A tryptophan on a β-strand marks this binding site on the bacterial ethanolamine utilization protein EutQ, a surface made of strands, loops and a helical segment that carries another tryptophan. Its partner is a designed minibinder of 88 residues. All structures and outcomes described here are model predictions, and none has been checked by experiment.

Target sequence: MSKAKIFKHSELTLKPSITPTGTSSIARVINADISRTMGGGIEYLENASIDWTVTYDEVLFIHEGTLTIELDDGRHECNPGDIVWLPNGTHLKYIATERTGYFYCLYPFDWAARQGKAEP

Starting binder sequence: GAYAAVIKLFAKVLSGMSKDQQKKFKKALKKLDPNAKMTVDDDGNVELEVNDKTAQKLFQIKRDYRIQSGVDDDEEAAKYAILNFISQ

The two are predicted to dock like this:
């Protein structure tokens, strides 16, 4: 049975993630050992522009800096305290000029298992 | 191009994979982009030249492993993305 757990920001381990431009680092928090449904973590971007399509439902909560999100209808600046809803299938661009941090939460977690990875 | 860092990551990871996996990846790559170039030297070091569409696809899969599947290591996520790409 999964138990409630507190994840202190100061104790998270950020690991680099290669992006087309700039830098990204990710600390995975909500994973398969504690959740059967949701995934979640912290991502920091700096001087980065990421063109991407979400293949799951995702919520972002901005806690540092400004994340600009480019959608079909234009660019939207998201500041600390702002919440972003990204339903499955949304094509977007994340743009972060200064160091920008956000919590992301997604459903369903475990993309690889759900895609039925071709490798045994 | 805009995906140079991504391509470099994938080339590095491919260099550490088996020759069979490298061969399968090259075959899958050529099916998607006949103009793609993948060279492997005598030491197994890989160089890649692919269009932005292919590079974006590889990046998309790698990032999905980092975010949705919670793979902590970027090179491990890239390896999973390569194996996923081969199977398509």
């Amino acid at each position: 049975m999964s138990k409630a757990k507190i994840f202190k920001h100061s104790e998270l381990t950020l690991k680099p993630s290669i992006t087309p431009t700039g830098t990204s680092s990710i600390a995975r928090v909500i994973n398969a050992d504690i959740s059967r449904t949701m995934g979640g973590g912290i991502e920091y971007l700096e001087n980065a522009s990421i063109d991407w399509t979400v293949t799951y439902d995702e919520v972002l909560f901005i806690h540092e800096g400004t994340l600009t999100i480019e959608l079909d209808d234009g660019r939207h600046e998201c500041n600390p305290g702002d919440i972003v809803w990204l339903p499955n299938g949304t094509h977007l661009k994340y743009i972060a000029t200064e160091r920008t941090g956000y919590f992301y939460c997604l459903y369903p977690f475990d993309w690889a298992a759900r895609q039925g990875k071709a490798e045994p | 191009g805009a995906y140079a860092a991504v391509i470099k990551l994938f080339a590095k990871v491919l260099s550490g994979m088996s020759k069979d996996q490298q061969k399968k990846f090259k075959k899958a790559l050529k099916k998607l982009d006949p103009n793609a170039k993948m060279t492997v030297d005598d030491d197994g070091n890989v160089e890649l030249e692919v269009n932005d569409k292919t590079a974006q696809k590889l990046f998309q899969i790698k990032r999905d492993y980092r975010i949705q599947s919670g793979v902590d290591d970027d090179e491990e996520a890239a390896k999973y993305a390569i194996l996923n790409f081969i199977s398509q």

The starting binder meets the target mainly through helix 3, with further contacts from helix 1, helix 4 and loops. Each trial applies its replacements to the best design so far and is compared with it.

For R63H/D74T, predicted binding to the target is far lower. Binder R63, in helix 3, forms a salt bridge with target E43 and lies against I50 and W52, while binder D74, in helix 4, hydrogen-bonds to target S17 and the I18 backbone. The variant cannot be placed reliably. Histidine is shorter than arginine and mostly uncharged, so it probably cannot sustain the bridge, although either replacement could be responsible.

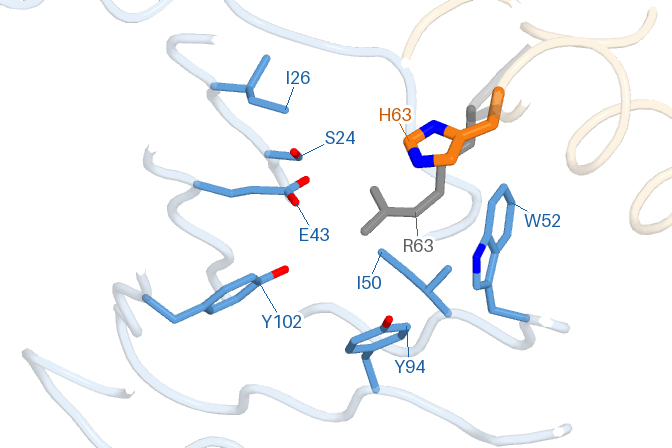
R63H is shown near target E43, I50 and W52, with the old side chain in gray, the new one in orange and target residues in blue. Throughout, dashed lines are the polar contacts of just the one model drawn; the description keeps to bonds found in a majority of the models.

The L9I/G70P change is predicted to hurt binding. In binder helix 1, isoleucine keeps leucine's contact with target I18. Proline in the loop after helix 3 loses glycine's backbone hydrogen bond to target R28, which bonds to binder S69 and V71 instead. The rigid ring may force a less favorable turn.

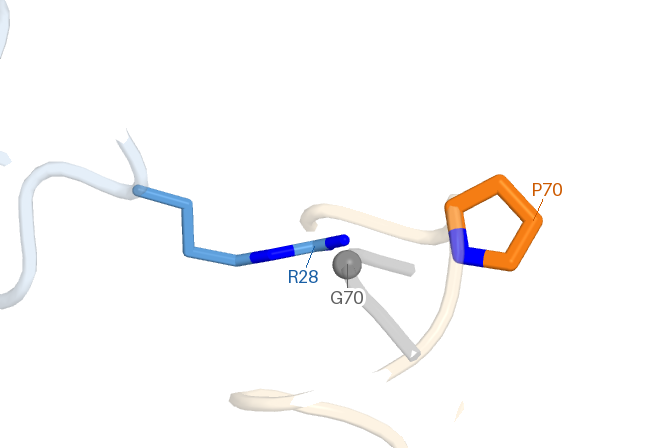
G70P is shown beside target R28, with the old binder laid onto the new pose.

With F59Y/R63S/I67N/D72F, modelled binding is greatly weakened relative to the best design so far. Binder Y59 retains the phenylalanine's contacts with target T19, P20 and I50, but S63 and F72 lose the salt bridges to target E43 and R28, respectively. Binder N67 leaves target I26, W52 and Y104 for R28 and W111, and the pose shifts. Losing charge pairing and hydrophobic contact together is a plausible cause.

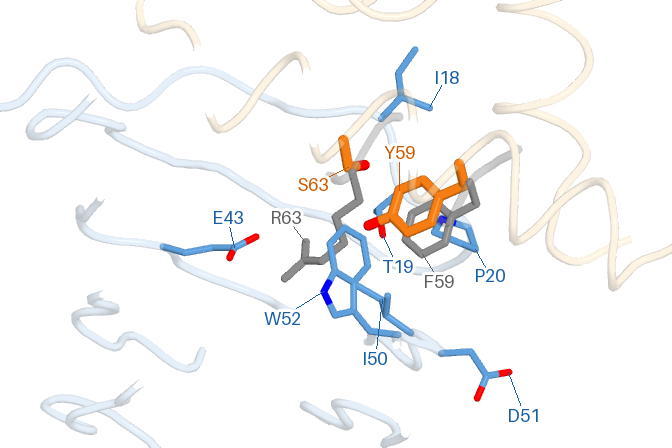
F59Y and R63S are shown with target T19, P20, E43, I50 and W52.

In the presence of A2M/K62E, computed binding appears sharply diminished, and no dependable pose emerges. Binder A2 only grazes target P20, whereas K62 in helix 3 hydrogen-bonds to target S17 and the I18 backbone. Glutamate reverses the charge and cannot donate hydrogen bonds as lysine does, making K62E the likelier cause.

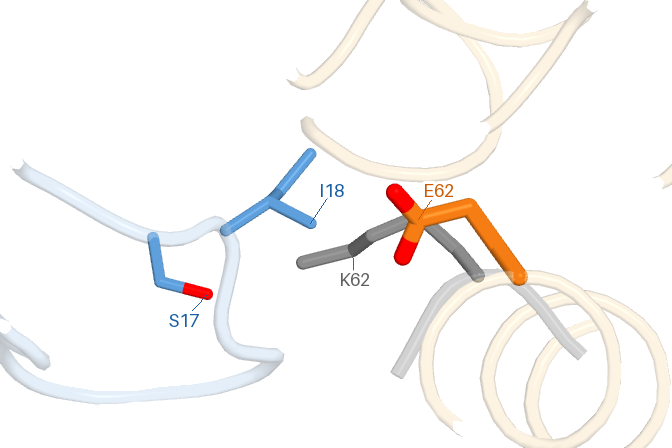
K62E is shown next to target S17 and I18.

With L9I/Q56P applied, binding is expected to be reduced. Binder I9 again rests on target I18, but P56 gives up the glutamine's hydrogen bond to the backbone of target D51. Proline also lacks a backbone amide hydrogen and may disturb helix 3.

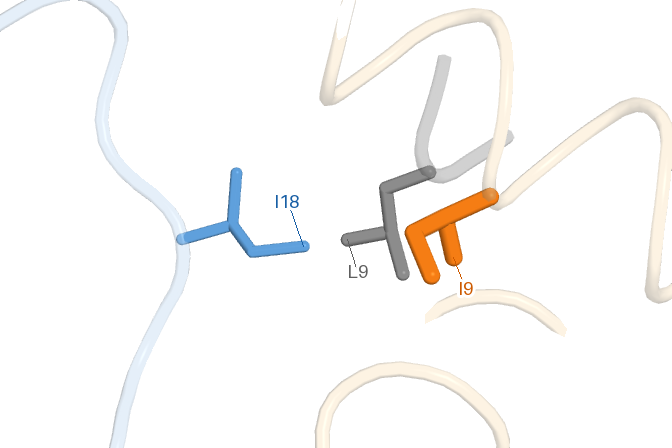
L9I is shown against target I18.

According to the prediction, V6H/F59S/Q60K/Q68W makes the binder much worse at holding the target. Beforehand, binder V6 and F59 meet target P20, Q60 hydrogen-bonds to target W52, and Q68 nestles among target Y56, L106, F109 and W111. Serine removes an aromatic surface and tryptophan may crowd its surroundings, but the variant's placement is too uncertain to separate these effects.

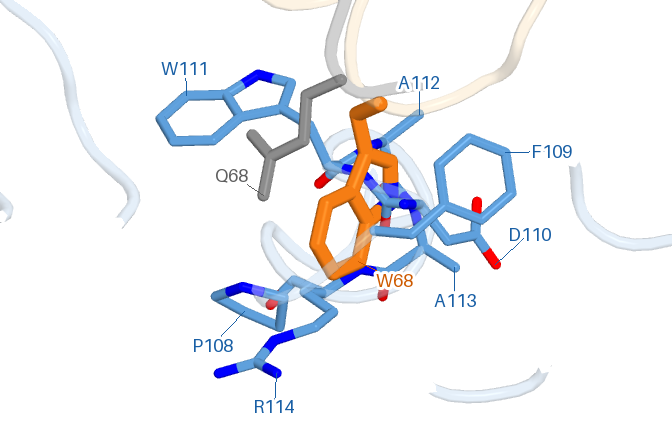
Q68W is shown near target P108, F109, D110 and W111, with the variant laid onto the earlier design's pose.

For K62H/Y65V/D72M/Y80V, computed binding is lower. Binder H62 loses the hydrogen bonds to target S17 and I18, V65 scarcely reaches target A112, and M72 lacks aspartate's contacts with target K15 and R28. Binder position 80 has no persistent contact in either form. The missing polar interactions may account for the decline.

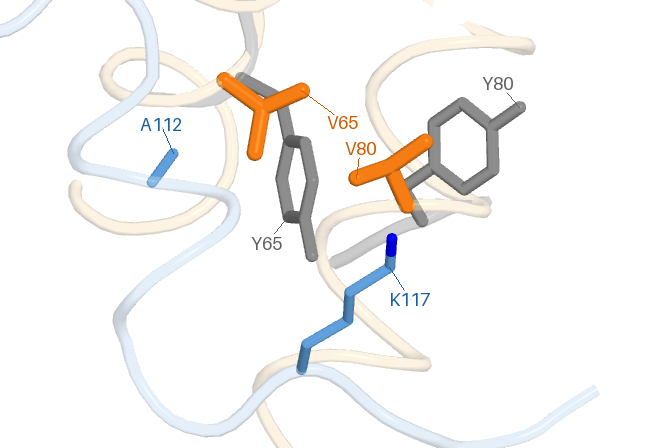
Y65V and Y80V are shown with target A112 and K117.

The Y3F/K62Q/R63W/L83N change badly hurts predicted binding and leaves the pose unresolved. Binder Y3 originally leans on target P20, and L83 has no lasting contact. The other replacements strip positive charge from helix 3 where it faces target S17 and E43, and tryptophan, despite its large surface, cannot form arginine's salt bridge.

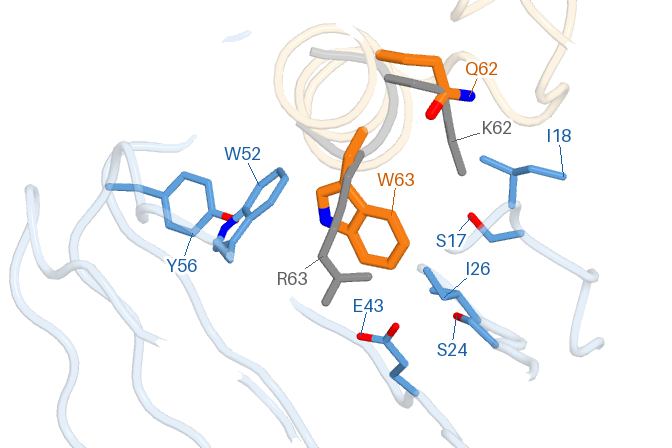
R63W and K62Q are shown among target S17, I18, E43 and W52.

With Q60K/I67F, predicted binding is weakened relative to the best design so far. Binder K60 still lies against target W52 but loses the hydrogen bonds to it and to the T53 backbone. Binder F67 keeps target I26 and gains a backbone bond to R28, yet loses W52 and Y104, suggesting that a flat ring fits less well than branched isoleucine.

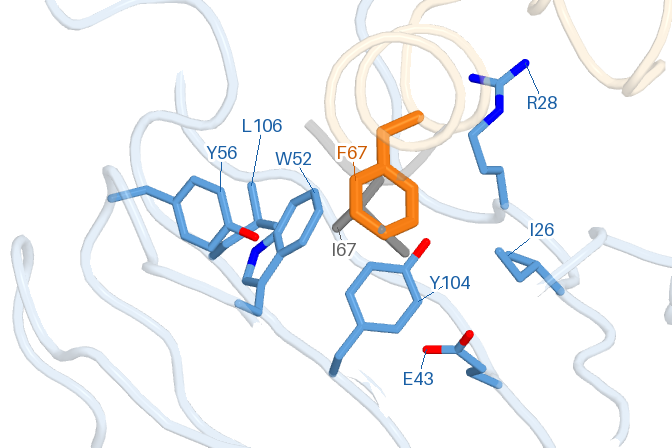
I67F is shown among target I26, R28, W52 and Y104.

In the presence of S69G/D72E, modelled binding appears essentially unaffected. Binder G69 loses serine's hydrogen bond to the backbone of target W111, and E72 moves the loop's salt bridge from target R28 to K15. Either basic partner may suffice for an acidic residue here. The starting design remains the best so far.

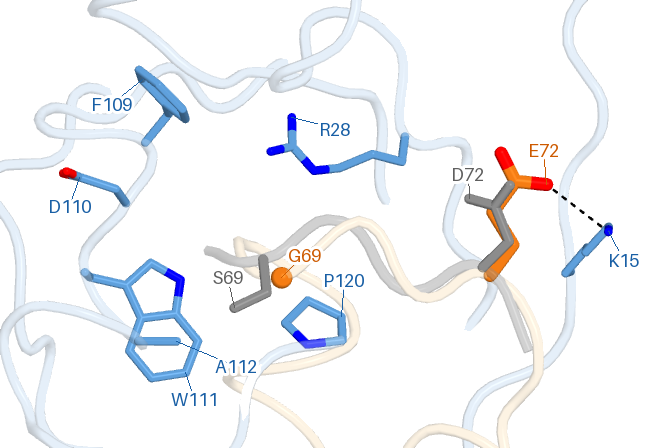
D72E and S69G are shown with target K15, R28 and W111.

With L9Q/L32Y applied, binding is expected to be enhanced, and both replacements are carried forward. Binder Q9 contacts target I18 as leucine does, and position 32, in helix 2, has no stable target contact before or after. Elsewhere, binder V6, Q56 and I61 gain packing against target T19, D51 and W111, respectively, while K62 loses its bond to target S17. Contacts at the replaced positions do not explain the gain.

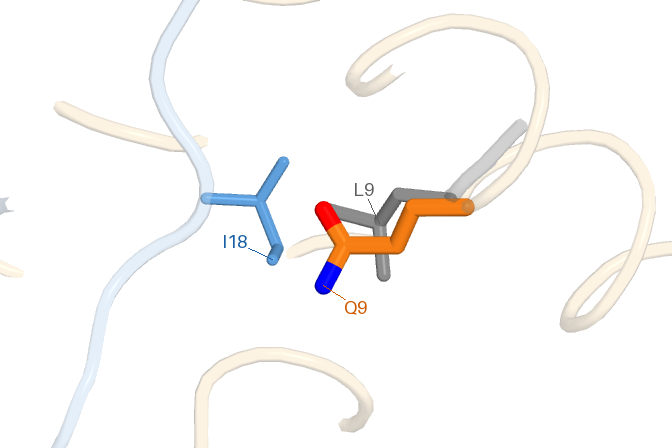
L9Q is shown beside target I18.

According to the prediction, A5W/R66V/Q68N/N84Y leaves the binder worse at holding the target. Binder V66 trades arginine's contacts with target K15, P16 and I26 for a backbone bond to R28. The shorter N68 loses a hydrogen bond to target T55 but gains others to the P108, D110 and W111 backbone. Binder W5 stays peripheral, and Y84 adds target W111 to an existing K117 contact. These exchanges point to no clear cause.

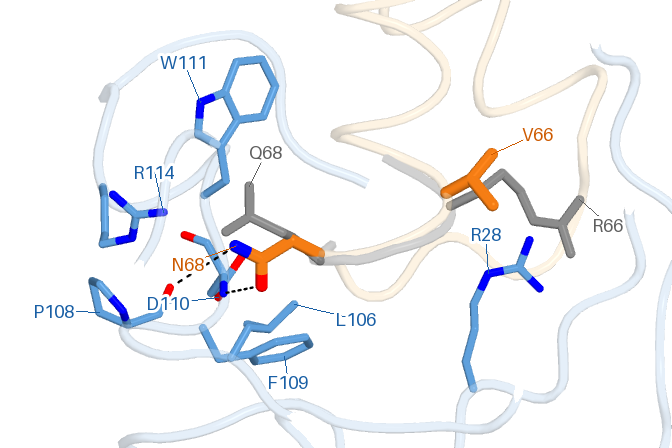
Q68N and R66V are shown with target R28, L106, P108, D110 and W111.

For Y3V/F59H/R63T/L83Y, predicted binding is much lower, with no trustworthy arrangement of the complex. Before replacement, binder Y3 and F59 cover target P20, R63 pairs with target E43, and L83 just brushes target A118. Smaller or more polar side chains probably cover the proline less well, and threonine offers the glutamate no countercharge.

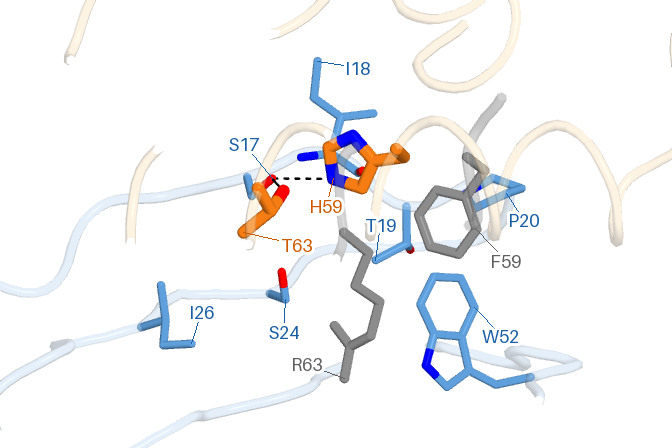
F59H and R63T are shown near target T19, P20, I26 and W52.

The A2P/D64E/R66V/S69N change helps binding in the model and is carried forward. Binder P2 forms a main-chain hydrogen bond with target T21. Binder E64 keeps aspartate's contacts with target W52 and W111 and adds a salt bridge to K117, plausibly through its extra methylene. Binder N69 exchanges contact with target P120 for a backbone bond to R28, while V66 largely withdraws from the interface. No replacement can be credited alone, and R66V has now accompanied both a loss and a gain.

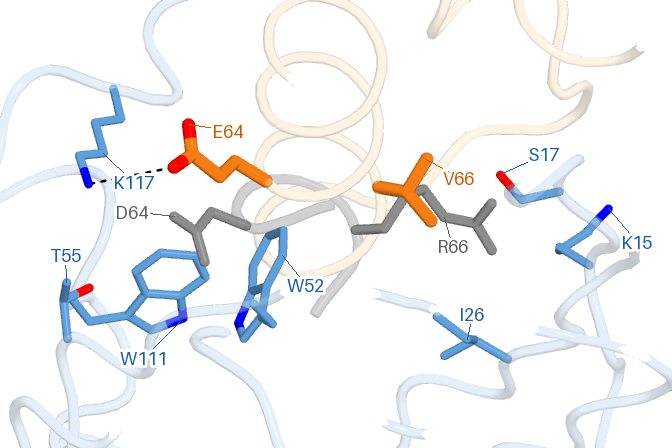
D64E and R66V are shown with target I26, W52, W111 and K117.

With E64G/I67K/N69G/V71I, computed binding is weakened relative to the best design so far. Binder G64 loses the bridge to target K117, and positions 67 and 69 lose their backbone bonds to target R28. The pose shifts, with binder K67 pairing with target E58 and I71 remaining marginal. The flexible glycines may also loosen helix 3.

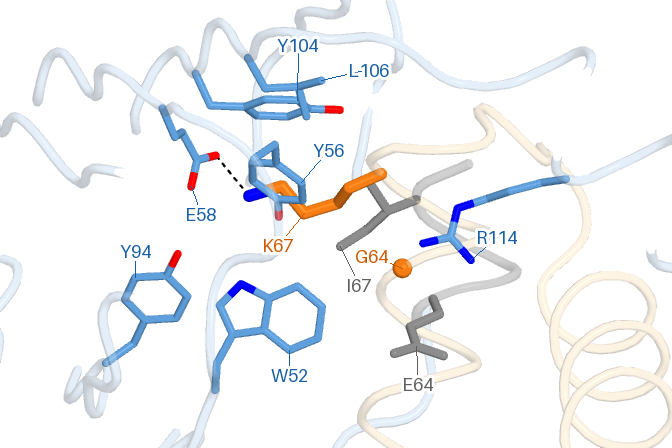
I67K and E64G are shown with target W52, E58, Y104 and R114.

In the presence of Q9L/F59Y/I67K/N69G, predicted binding appears greatly diminished. The restored binder L9 still touches target I18, Y59 adds a hydrogen bond to target T19, and K67 engages target Y56, E58 and Y104. Binder positions 67 and 69 again lose their bonds to target R28. Shielding lysine's charge from water among aromatic rings may cost more than its new interactions return.

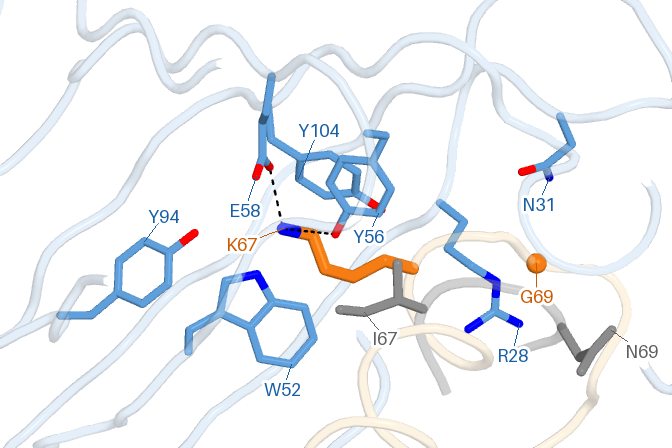
I67K and N69G are shown with target R28, Y56, E58 and Y104.

The best design overall carries A2P/L9Q/L32Y/D64E/R66V/S69N. It is predicted to bind far better than the starting design, and its interface is modelled with confidence.

Final binder sequence: GPYAAVIKQFAKVLSGMSKDQQKKFKKALKKYDPNAKMTVDDDGNVELEVNDKTAQKLFQIKREYVIQNGVDDDEEAAKYAILNFISQ

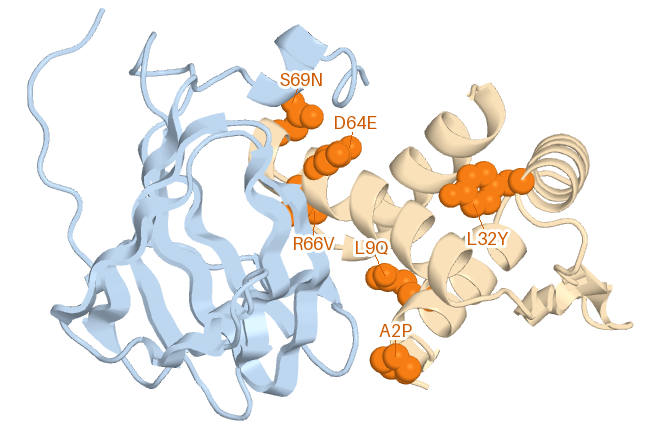
The final complex is shown with the target in pale blue, the binder in pale orange and side chains that differ from the start as orange spheres.

The predictions favor an interface carried by binder helix 3. They prefer a long, positive arginine at 63 for target E43, phenylalanine at 59 for target T19, P20 and I50, and a hydrogen-bond-donating lysine at 62 for target S17 and I18. Every trial replacing binder R63 or F59 fares far worse, although none changes either alone. The favored helix also keeps glutamines at 56, 60 and 68 and an aliphatic isoleucine at 67.

Around this core, the favored design covers target P20 with binder Y3 and V6 and offers backbone hydrogen bonds to target R28. It places acidic side chains at binder positions 64, 72 and 74, facing target K117, K15 and S17, respectively, and needs no arginine at 66. The predictions argue against removing the binder's positive charge at 62 or 63, placing proline at 56 or 70, or putting a polar, charged or aromatic residue at 67, even when it brings new contacts.